Interviewer: How does a small protein grip a surface that combines a strand's exposed backbone, greasy side chains and polar loop atoms? That is the problem posed by this site on an actin-like protein from Peronospora destructor, and we begin with a 93-residue minibinder.

The target sequence is: MKVVALDAGGATLKASVVASGVSPTVSILANHVASLSAHPSVMYMGRKLQELERQRAKLRYLRPVQRGYCVNWNVESELWTYVMSDELLKVKDPTEYSLVVTAPLLAPDSRE

The starting binder is: GREREVTKLNIELVVPDEERGRDAVLRVPVEVEQEGPLTIEQFIRSGQIAHEILLDYREAMRNRRPGVSAEELQRRMVARARREVQAYLARSQ

Predicted starting complex, target first:
Amino acid sequence: MKVVALDAGGATLKASVVASGVSPTVSILANHVASLSAHPSVMYMGRKLQELERQRAKLRYLRPVQRGYCVNWNVESELWTYVMSDELLKVKDPTEYSLVVTAPLLAPDSRE
Amino acid sequence: GREREVTKLNIELVVPDEERGRDAVLRVPVEVEQEGPLTIEQFIRSGQIAHEILLDYREAMRNRRPGVSAEELQRRMVARARREVQAYLARSQ
Repeated sequence: MKVVALDAGGATLKASVVASGVSPTVSILANHVASLSAHPSVMYMGRKLQELERQRAKLRYLRPVQRGYCVNWNVESELWTYVMSDELLKVKDPTEYSLVVTAPLLAPDSRE
Repeated sequence: GREREVTKLNIELVVPDEERGRDAVLRVPVEVEQEGPLTIEQFIRSGQIAHEILLDYREAMRNRRPGVSAEELQRRMVARARREVQAYLARSQ
């Protein structure tokens, strides 16, 4: 049985696939998207956003989870989709997985 | 569409169990009858609904009154998660 585990924090989205006999795949992604100030309709995340940041592009950031709650469902859905994509977890058939949802539980954290 | 089938989605909610000093895993099995298999969009949206309910539970635990047990709040959370995810899946067809 395979498991997708997700911890959607205000600063980071942590995700993994756990399967018996397989080393876990773990991804940590900044839980935000950004657009170029000149073209606000196109949103970047993950690797492409990191490339734009290295180029010092003028960016406007949007964080979908604030103070522990999701304030923008559409953006958070895009981030979860990216995490499950071939870029990261490679989740193609959801019927093969159980879904585990968690938040940081045992240590103090700065989740917003 | 052709054939409607019952598809299962197993959701697990991980919560702190302060009495035992460890996490508890609460299972939320959900079923949907639909044409075709569960989609990735349904999987993601179901998880997001469950996550928001988990966050509401954390707040309820933080504000818990002396007469309300953690187990009761957990039962309410699981029941709500099953109900809301099932309602979402039914209308997402």

Designer: The binder's first strand pairs with the target's strand around Leu99 and Val101, while its first helix lies across the target's Trp73, Trp80 and Met84. All structures and changes in binding here are computed predictions, with nothing measured at the bench. Each round is compared with the baseline, the best design so far.

Interviewer: We start in the binder's second strand, with aspartate 23 to lysine. The aspartate has no lasting contact with the target.

Designer: The modelled interface is essentially unchanged. Lysine finds no steady partner either, so the charge reversal probably goes unfelt. We keep the starting design.

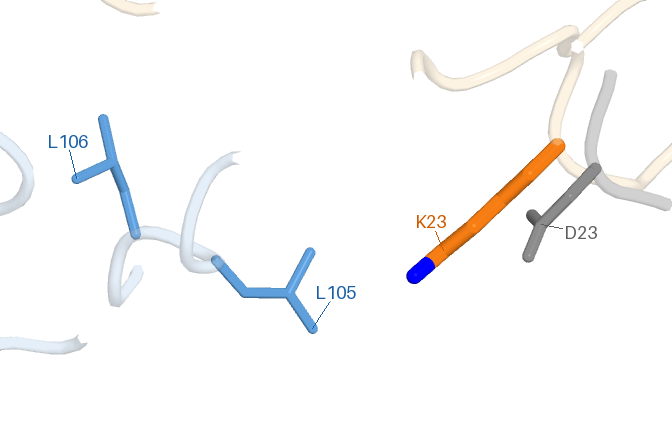
Aspartate 23 to lysine near the target's Leu105 and Leu106, with the old side chain gray, the new one orange and target residues blue. These views use one predicted model apiece and draw its polar contacts as dashes; a bond that most other predictions lack is treated as absent in the text.

Interviewer: What about isoleucine 44 to tyrosine? That helix residue rests against the target's Trp80, Thr81 and Met84.

Designer: The modelled interface deteriorates sharply. Tyrosine still meets Trp80 and hydrogen-bonds to Thr81, but loses Met84. A long, flat ring probably fits this patch less well than a compact aliphatic group. Isoleucine stays.

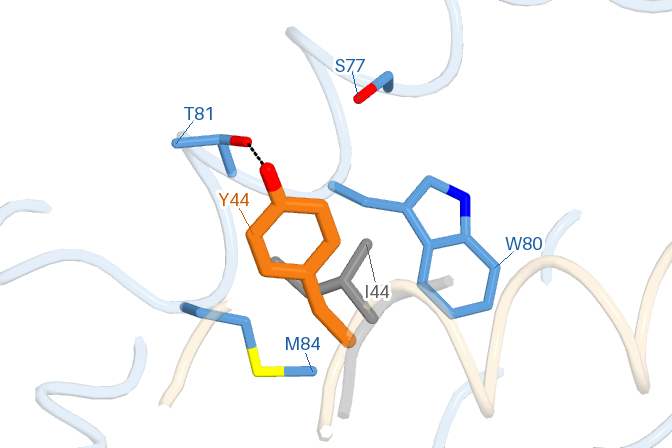
Isoleucine 44 to tyrosine, with the target's Ser77, Trp80, Thr81 and Met84.

Interviewer: The binder's Arg58 touches the target's Ala103 and sits near a like charge, the target's Arg111. What comes of arginine 58 to lysine?

Designer: There is little change in the modelled interface. Lysine only brushes Ala103, and other contacts shift in both directions. The positive charge remains, which may explain the tie, and the mutation is left behind.

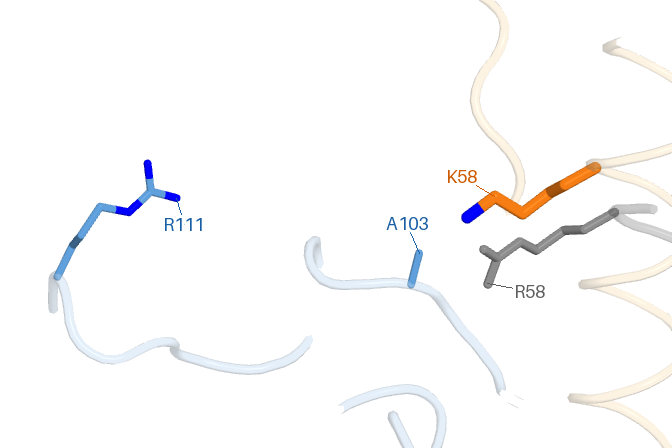
Arginine 58 to lysine, beside the target's Ala103 and Arg111.

Interviewer: Next is glycine 47 to leucine, in the helix, where the glycine grazes the target's Trp80, Leu99 and Val101.

Designer: The modelled interface deteriorates badly, and the binder can no longer be placed with confidence. I infer that having no side chain lets the helix approach closely, and that leucine gets in the way. We keep glycine.

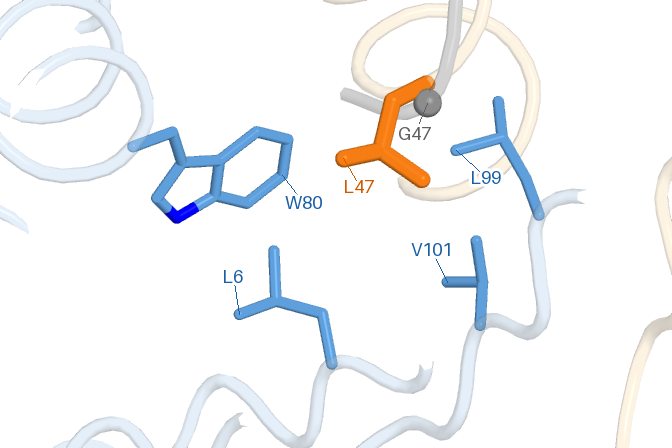
Glycine 47 to leucine, with the target's Leu6, Trp80, Leu99 and Val101.

Interviewer: Suppose we combine asparagine 10 to methionine with glycine 47 to threonine. The binder's Asn10 pairs through its backbone with the target's Leu99, and Gly47 has those same light contacts.

Designer: The pair brings a large deterioration in the modelled interface, with no reliable placement of the binder. Crowding at position 47 would fit the leucine result, but the two effects cannot be separated. Both mutations are dropped.

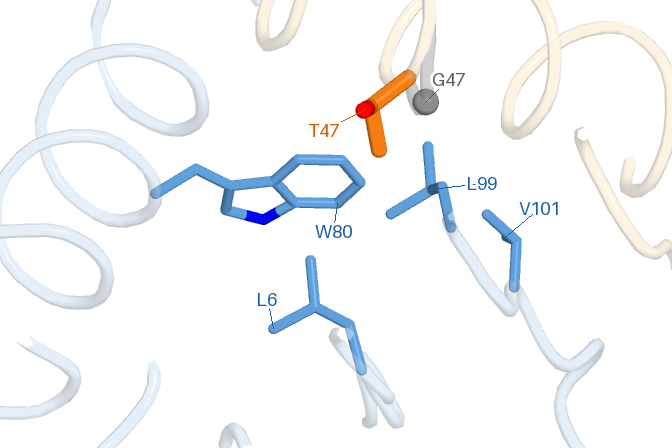
Glycine 47 to threonine, one of the paired mutations, with the target's Leu6, Trp80, Leu99 and Val101.

Interviewer: The binder's Phe43 nestles among the target's Val4, Met84, Pro94, Tyr97 and Leu99. How does phenylalanine 43 to isoleucine fare?

Designer: Here the modelled interface deteriorates severely, and the binder's position becomes uncertain. Isoleucine is hydrophobic too, but probably lacks the reach and breadth to span that pocket. Phenylalanine remains.

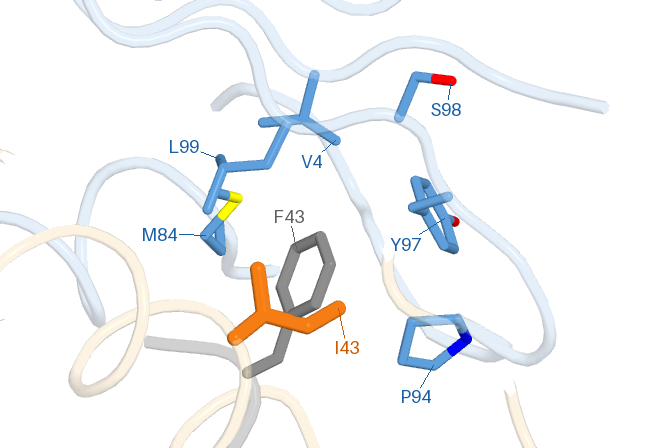
Phenylalanine 43 to isoleucine, among the target's Val4, Met84, Pro94, Tyr97, Ser98 and Leu99.

Interviewer: Further along the helix, Leu55 leans on the target's Tyr69. What does leucine 55 to glutamine do?

Designer: The modelled interface improves. Gln55 contacts both Gly68 and Tyr69, with a backbone hydrogen bond to Tyr69. The binder's Glu52 also settles against that target loop and hydrogen-bonds to the backbone of Cys70. A loop with exposed polar atoms plausibly suits an amide better than a hydrocarbon. This becomes the baseline.

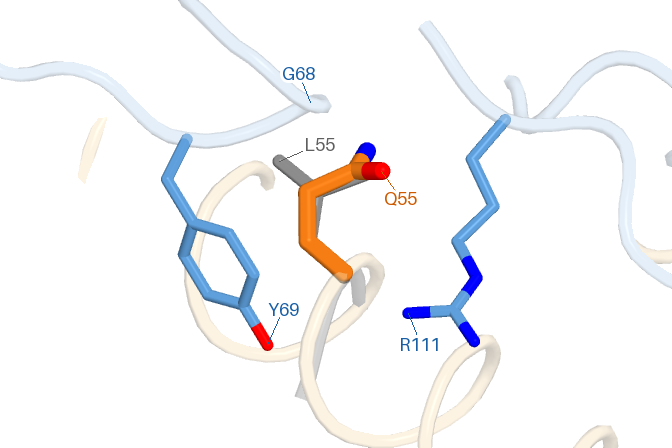
Leucine 55 to glutamine, with the target's Gly68, Tyr69 and Arg111.

Interviewer: On the binder's strand, we have glutamate 12 to leucine. Glu12 makes backbone hydrogen bonds with the target's Leu99 and Val101 and touches Val100.

Designer: The modelled interface holds steady. Leucine keeps all those contacts, presumably because strand pairing relies on backbone atoms that both residues share. Glutamate stays.

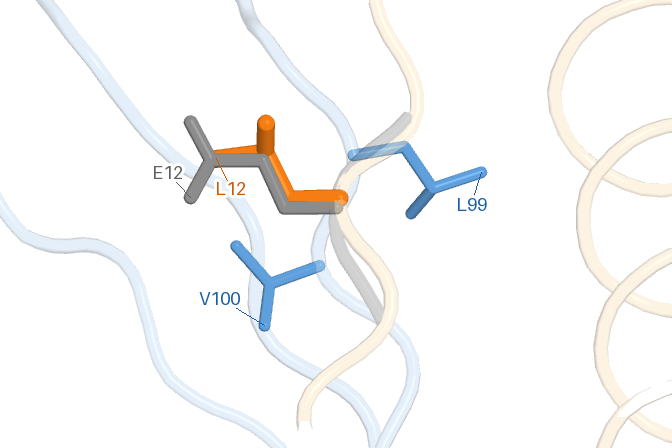
Glutamate 12 to leucine, opposite the target's Leu99 and Val100.

Interviewer: And glutamate 52 to glutamine? Glu52 now lies against the target's Tyr69, Cys70 and Trp73, with that bond to the Cys70 backbone.

Designer: That leaves the modelled interface about where it was. Glutamine reproduces the contacts and the bond, so the negative charge seems dispensable. The baseline keeps Glu52.

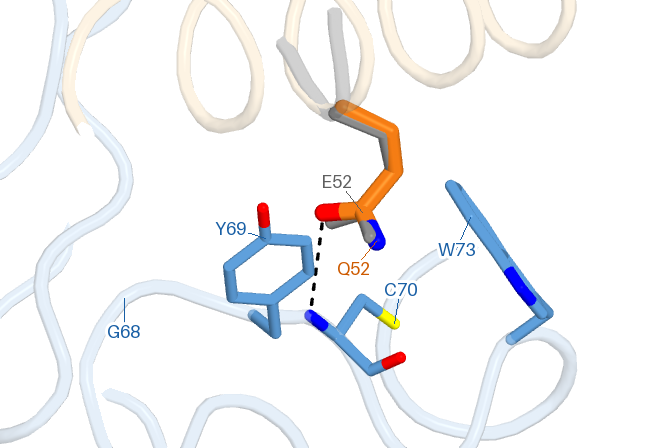
Glutamate 52 to glutamine, with the target's Gly68, Tyr69, Cys70 and Trp73.

Interviewer: Now take glycine 47 to methionine with glutamate 52 to methionine. The glycine skims the target's Trp80, Leu99 and Val101, and the glutamate engages Tyr69, Cys70 and Trp73.

Designer: Together they make the modelled interface deteriorate greatly. Met47 reaches the target's Leu6, Trp80, Met84 and Leu99, but Met52 retains only Trp73, and the binder's Asp56 and Arg58 lose hydrogen bonds to the target. Met47 may wedge the helix away, Met52 may give up a useful polar link, or both. Neither is kept.

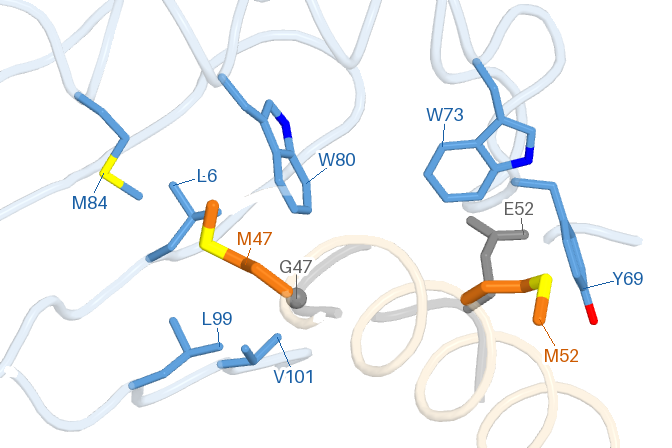
Glycine 47 to methionine and glutamate 52 to methionine, with the target's Leu6, Tyr69, Trp73, Trp80, Met84, Leu99 and Val101.

Interviewer: The strand residue Ile11 only just reaches the target's Leu99. What happens with isoleucine 11 to valine?

Designer: No real difference appears in the modelled interface. Valine makes the same glancing contact, so the missing carbon probably contributes little, although some contacts shift elsewhere. We stay with isoleucine.

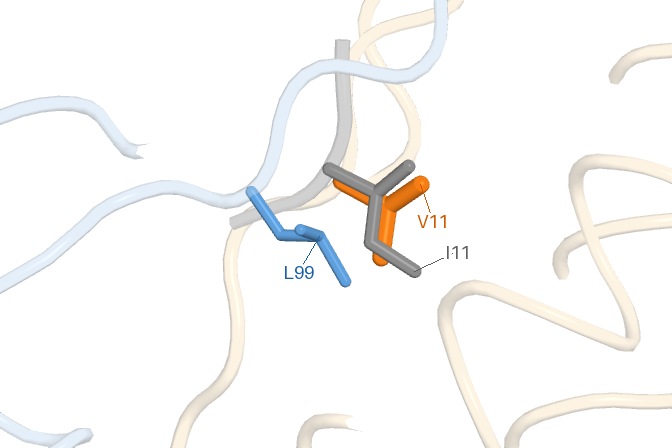
Isoleucine 11 to valine, near the target's Leu99.

Interviewer: Consider arginine 45 to glutamine together with glutamate 52 to glutamine. The helix residue Arg45 lightly touches the target's Trp73, Asn74 and Ser77, while Glu52 has its contacts with Tyr69, Cys70 and Trp73.

Designer: With both in place, the modelled interface improves. Gln45 hydrogen-bonds to the target's Ser77, as does the binder's Gln48, and Gln52 keeps Trp73 and the Cys70 backbone bond. Gln52 alone made no difference on this baseline, which points to position 45 or to the combination. A shorter, neutral side chain may sit there more comfortably than arginine. Both are carried forward.

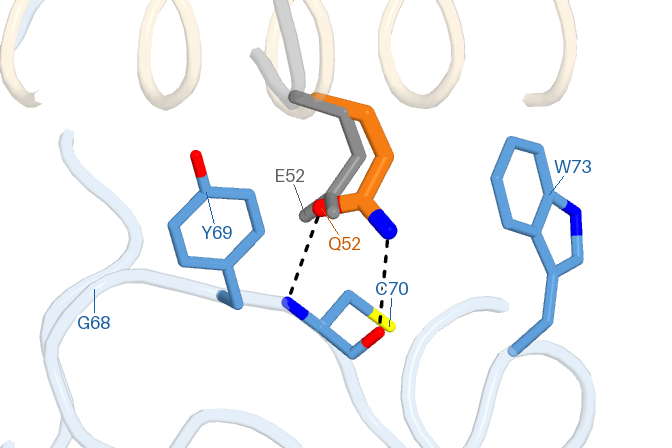
Glutamate 52 to glutamine, one of the paired mutations, with the target's Gly68, Tyr69, Cys70 and Trp73.

Interviewer: What of leucine 13 to methionine? That strand residue has faint contact with the target's Val101.

Designer: The modelled interface comes out much the same. Methionine presses more fully against Val101, but the binder's His51 loses its contact there, so one may simply replace the other. Leucine is retained.

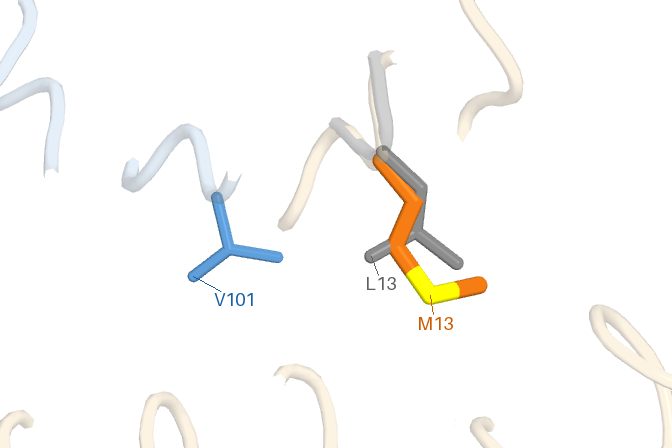
Leucine 13 to methionine, beside the target's Val101.

Interviewer: Then comes glutamine 45 to tyrosine, at the residue that hydrogen-bonds to the target's Ser77.

Designer: The modelled interface neither improves nor deteriorates appreciably. Tyrosine lies against the target's Trp73, while the bonds to Ser77 from the binder's positions 45 and 48 disappear. Either the ring contact compensates, or shedding arginine mattered more than those bonds. Gln45 stays.

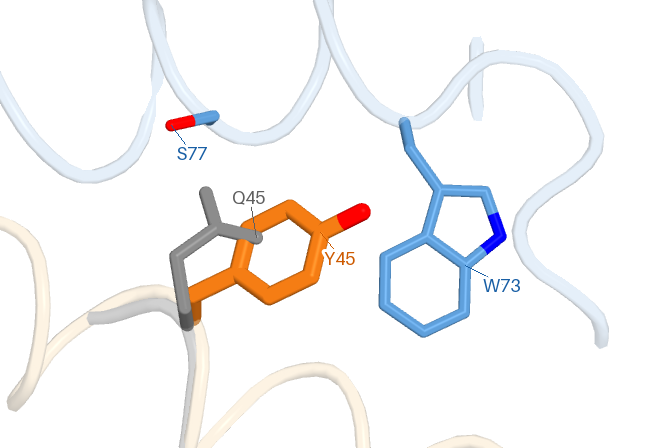
Glutamine 45 to tyrosine, with the target's Trp73 and Ser77.

Interviewer: The binder's Gln48 sits against the target's Trp73, Ser77 and Trp80, and hydrogen-bonds to Ser77. How about glutamine 48 to leucine?

Designer: We get an improvement in the modelled interface. Leucine gives up the hydrogen bond but keeps those neighbors and also touches the target's Glu76. A hydrocarbon probably suits the space between the tryptophans better than an amide, which is costly to strip of water. The binder's His51 also trades its Val101 contact and its bond to the target's Ala8 backbone for a bond to the Gly68 backbone. Leu48 joins the baseline.

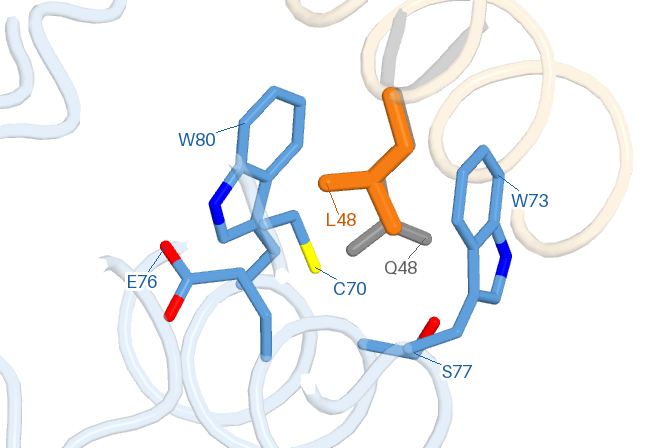
Glutamine 48 to leucine, with the target's Cys70, Trp73, Glu76, Ser77 and Trp80.

Interviewer: On that baseline, what does isoleucine 44 to tryptophan give? The isoleucine still meets the target's Trp80, Thr81 and Met84.

Designer: The modelled interface deteriorates steeply. Tryptophan contacts Ser77, Trp80 and Met84 but loses Thr81, and the binder's Gln45, His51 and Gln55 lose hydrogen bonds to the target. As with tyrosine, the ring seems too bulky, and here it may shift the helix. We keep isoleucine.

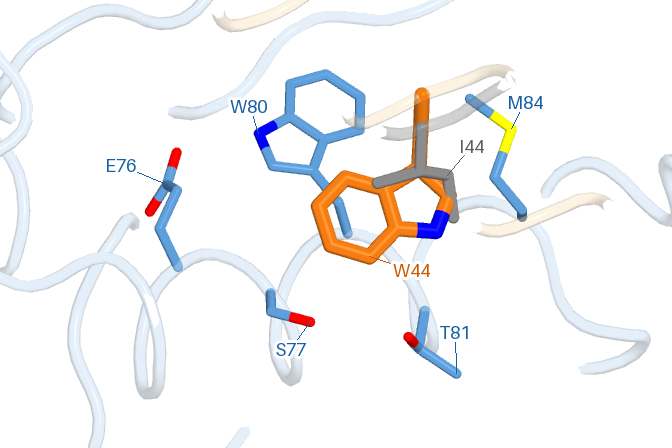
Isoleucine 44 to tryptophan, with the target's Glu76, Ser77, Trp80, Thr81 and Met84.

Interviewer: In a binder loop, Thr39 brushes the target's Pro94. What follows from threonine 39 to isoleucine?

Designer: The modelled interface hardly moves. Isoleucine is just as marginal a neighbor of Pro94, probably too peripheral for its greasiness to count. The baseline stands.

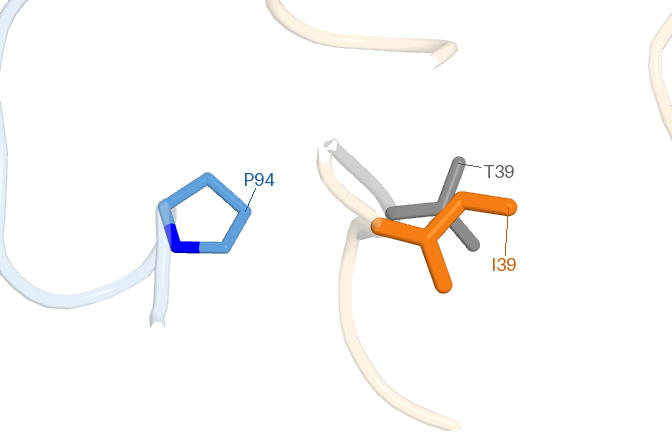
Threonine 39 to isoleucine, near the target's Pro94.

Interviewer: Which design comes out best overall?

Designer: The one carrying arginine 45 to glutamine, glutamine 48 to leucine, glutamate 52 to glutamine and leucine 55 to glutamine. Its modelled interface is greatly improved over the start and is predicted with confidence.

Its sequence is: GREREVTKLNIELVVPDEERGRDAVLRVPVEVEQEGPLTIEQFIQSGLIAHQILQDYREAMRNRRPGVSAEELQRRMVARARREVQAYLARSQ

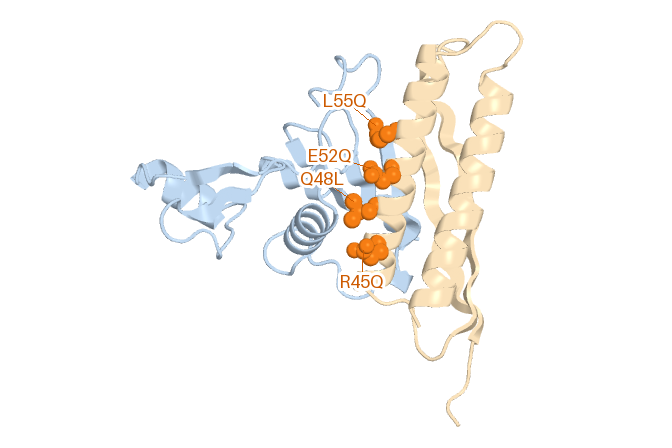
The final complex, with the target pale blue, the binder pale orange and side chains that differ from the start as orange spheres.

Interviewer: So what does this target want from a binder?

Designer: The predictions favor a strand whose positions 10, 12 and 14 pair through the backbone with the target's Leu99 and Val101, with some freedom in the side chains at 11 to 13. On the binder's helix, they favor phenylalanine at 43 for the pocket by the target's Tyr97, compact isoleucine at 44 against Trp80 and Met84, glycine at 47, and leucine at 48 between Trp73 and Trp80.

Toward the target's loop from Gly68 to Cys70, they favor polar partners: glutamine at the binder's 55, and glutamine or glutamate at 52. At 45, glutamine and tyrosine serve about equally. They argue against a smaller, branched residue at 43, large aromatic rings at 44 and added bulk at 47, though only leucine was tried there alone.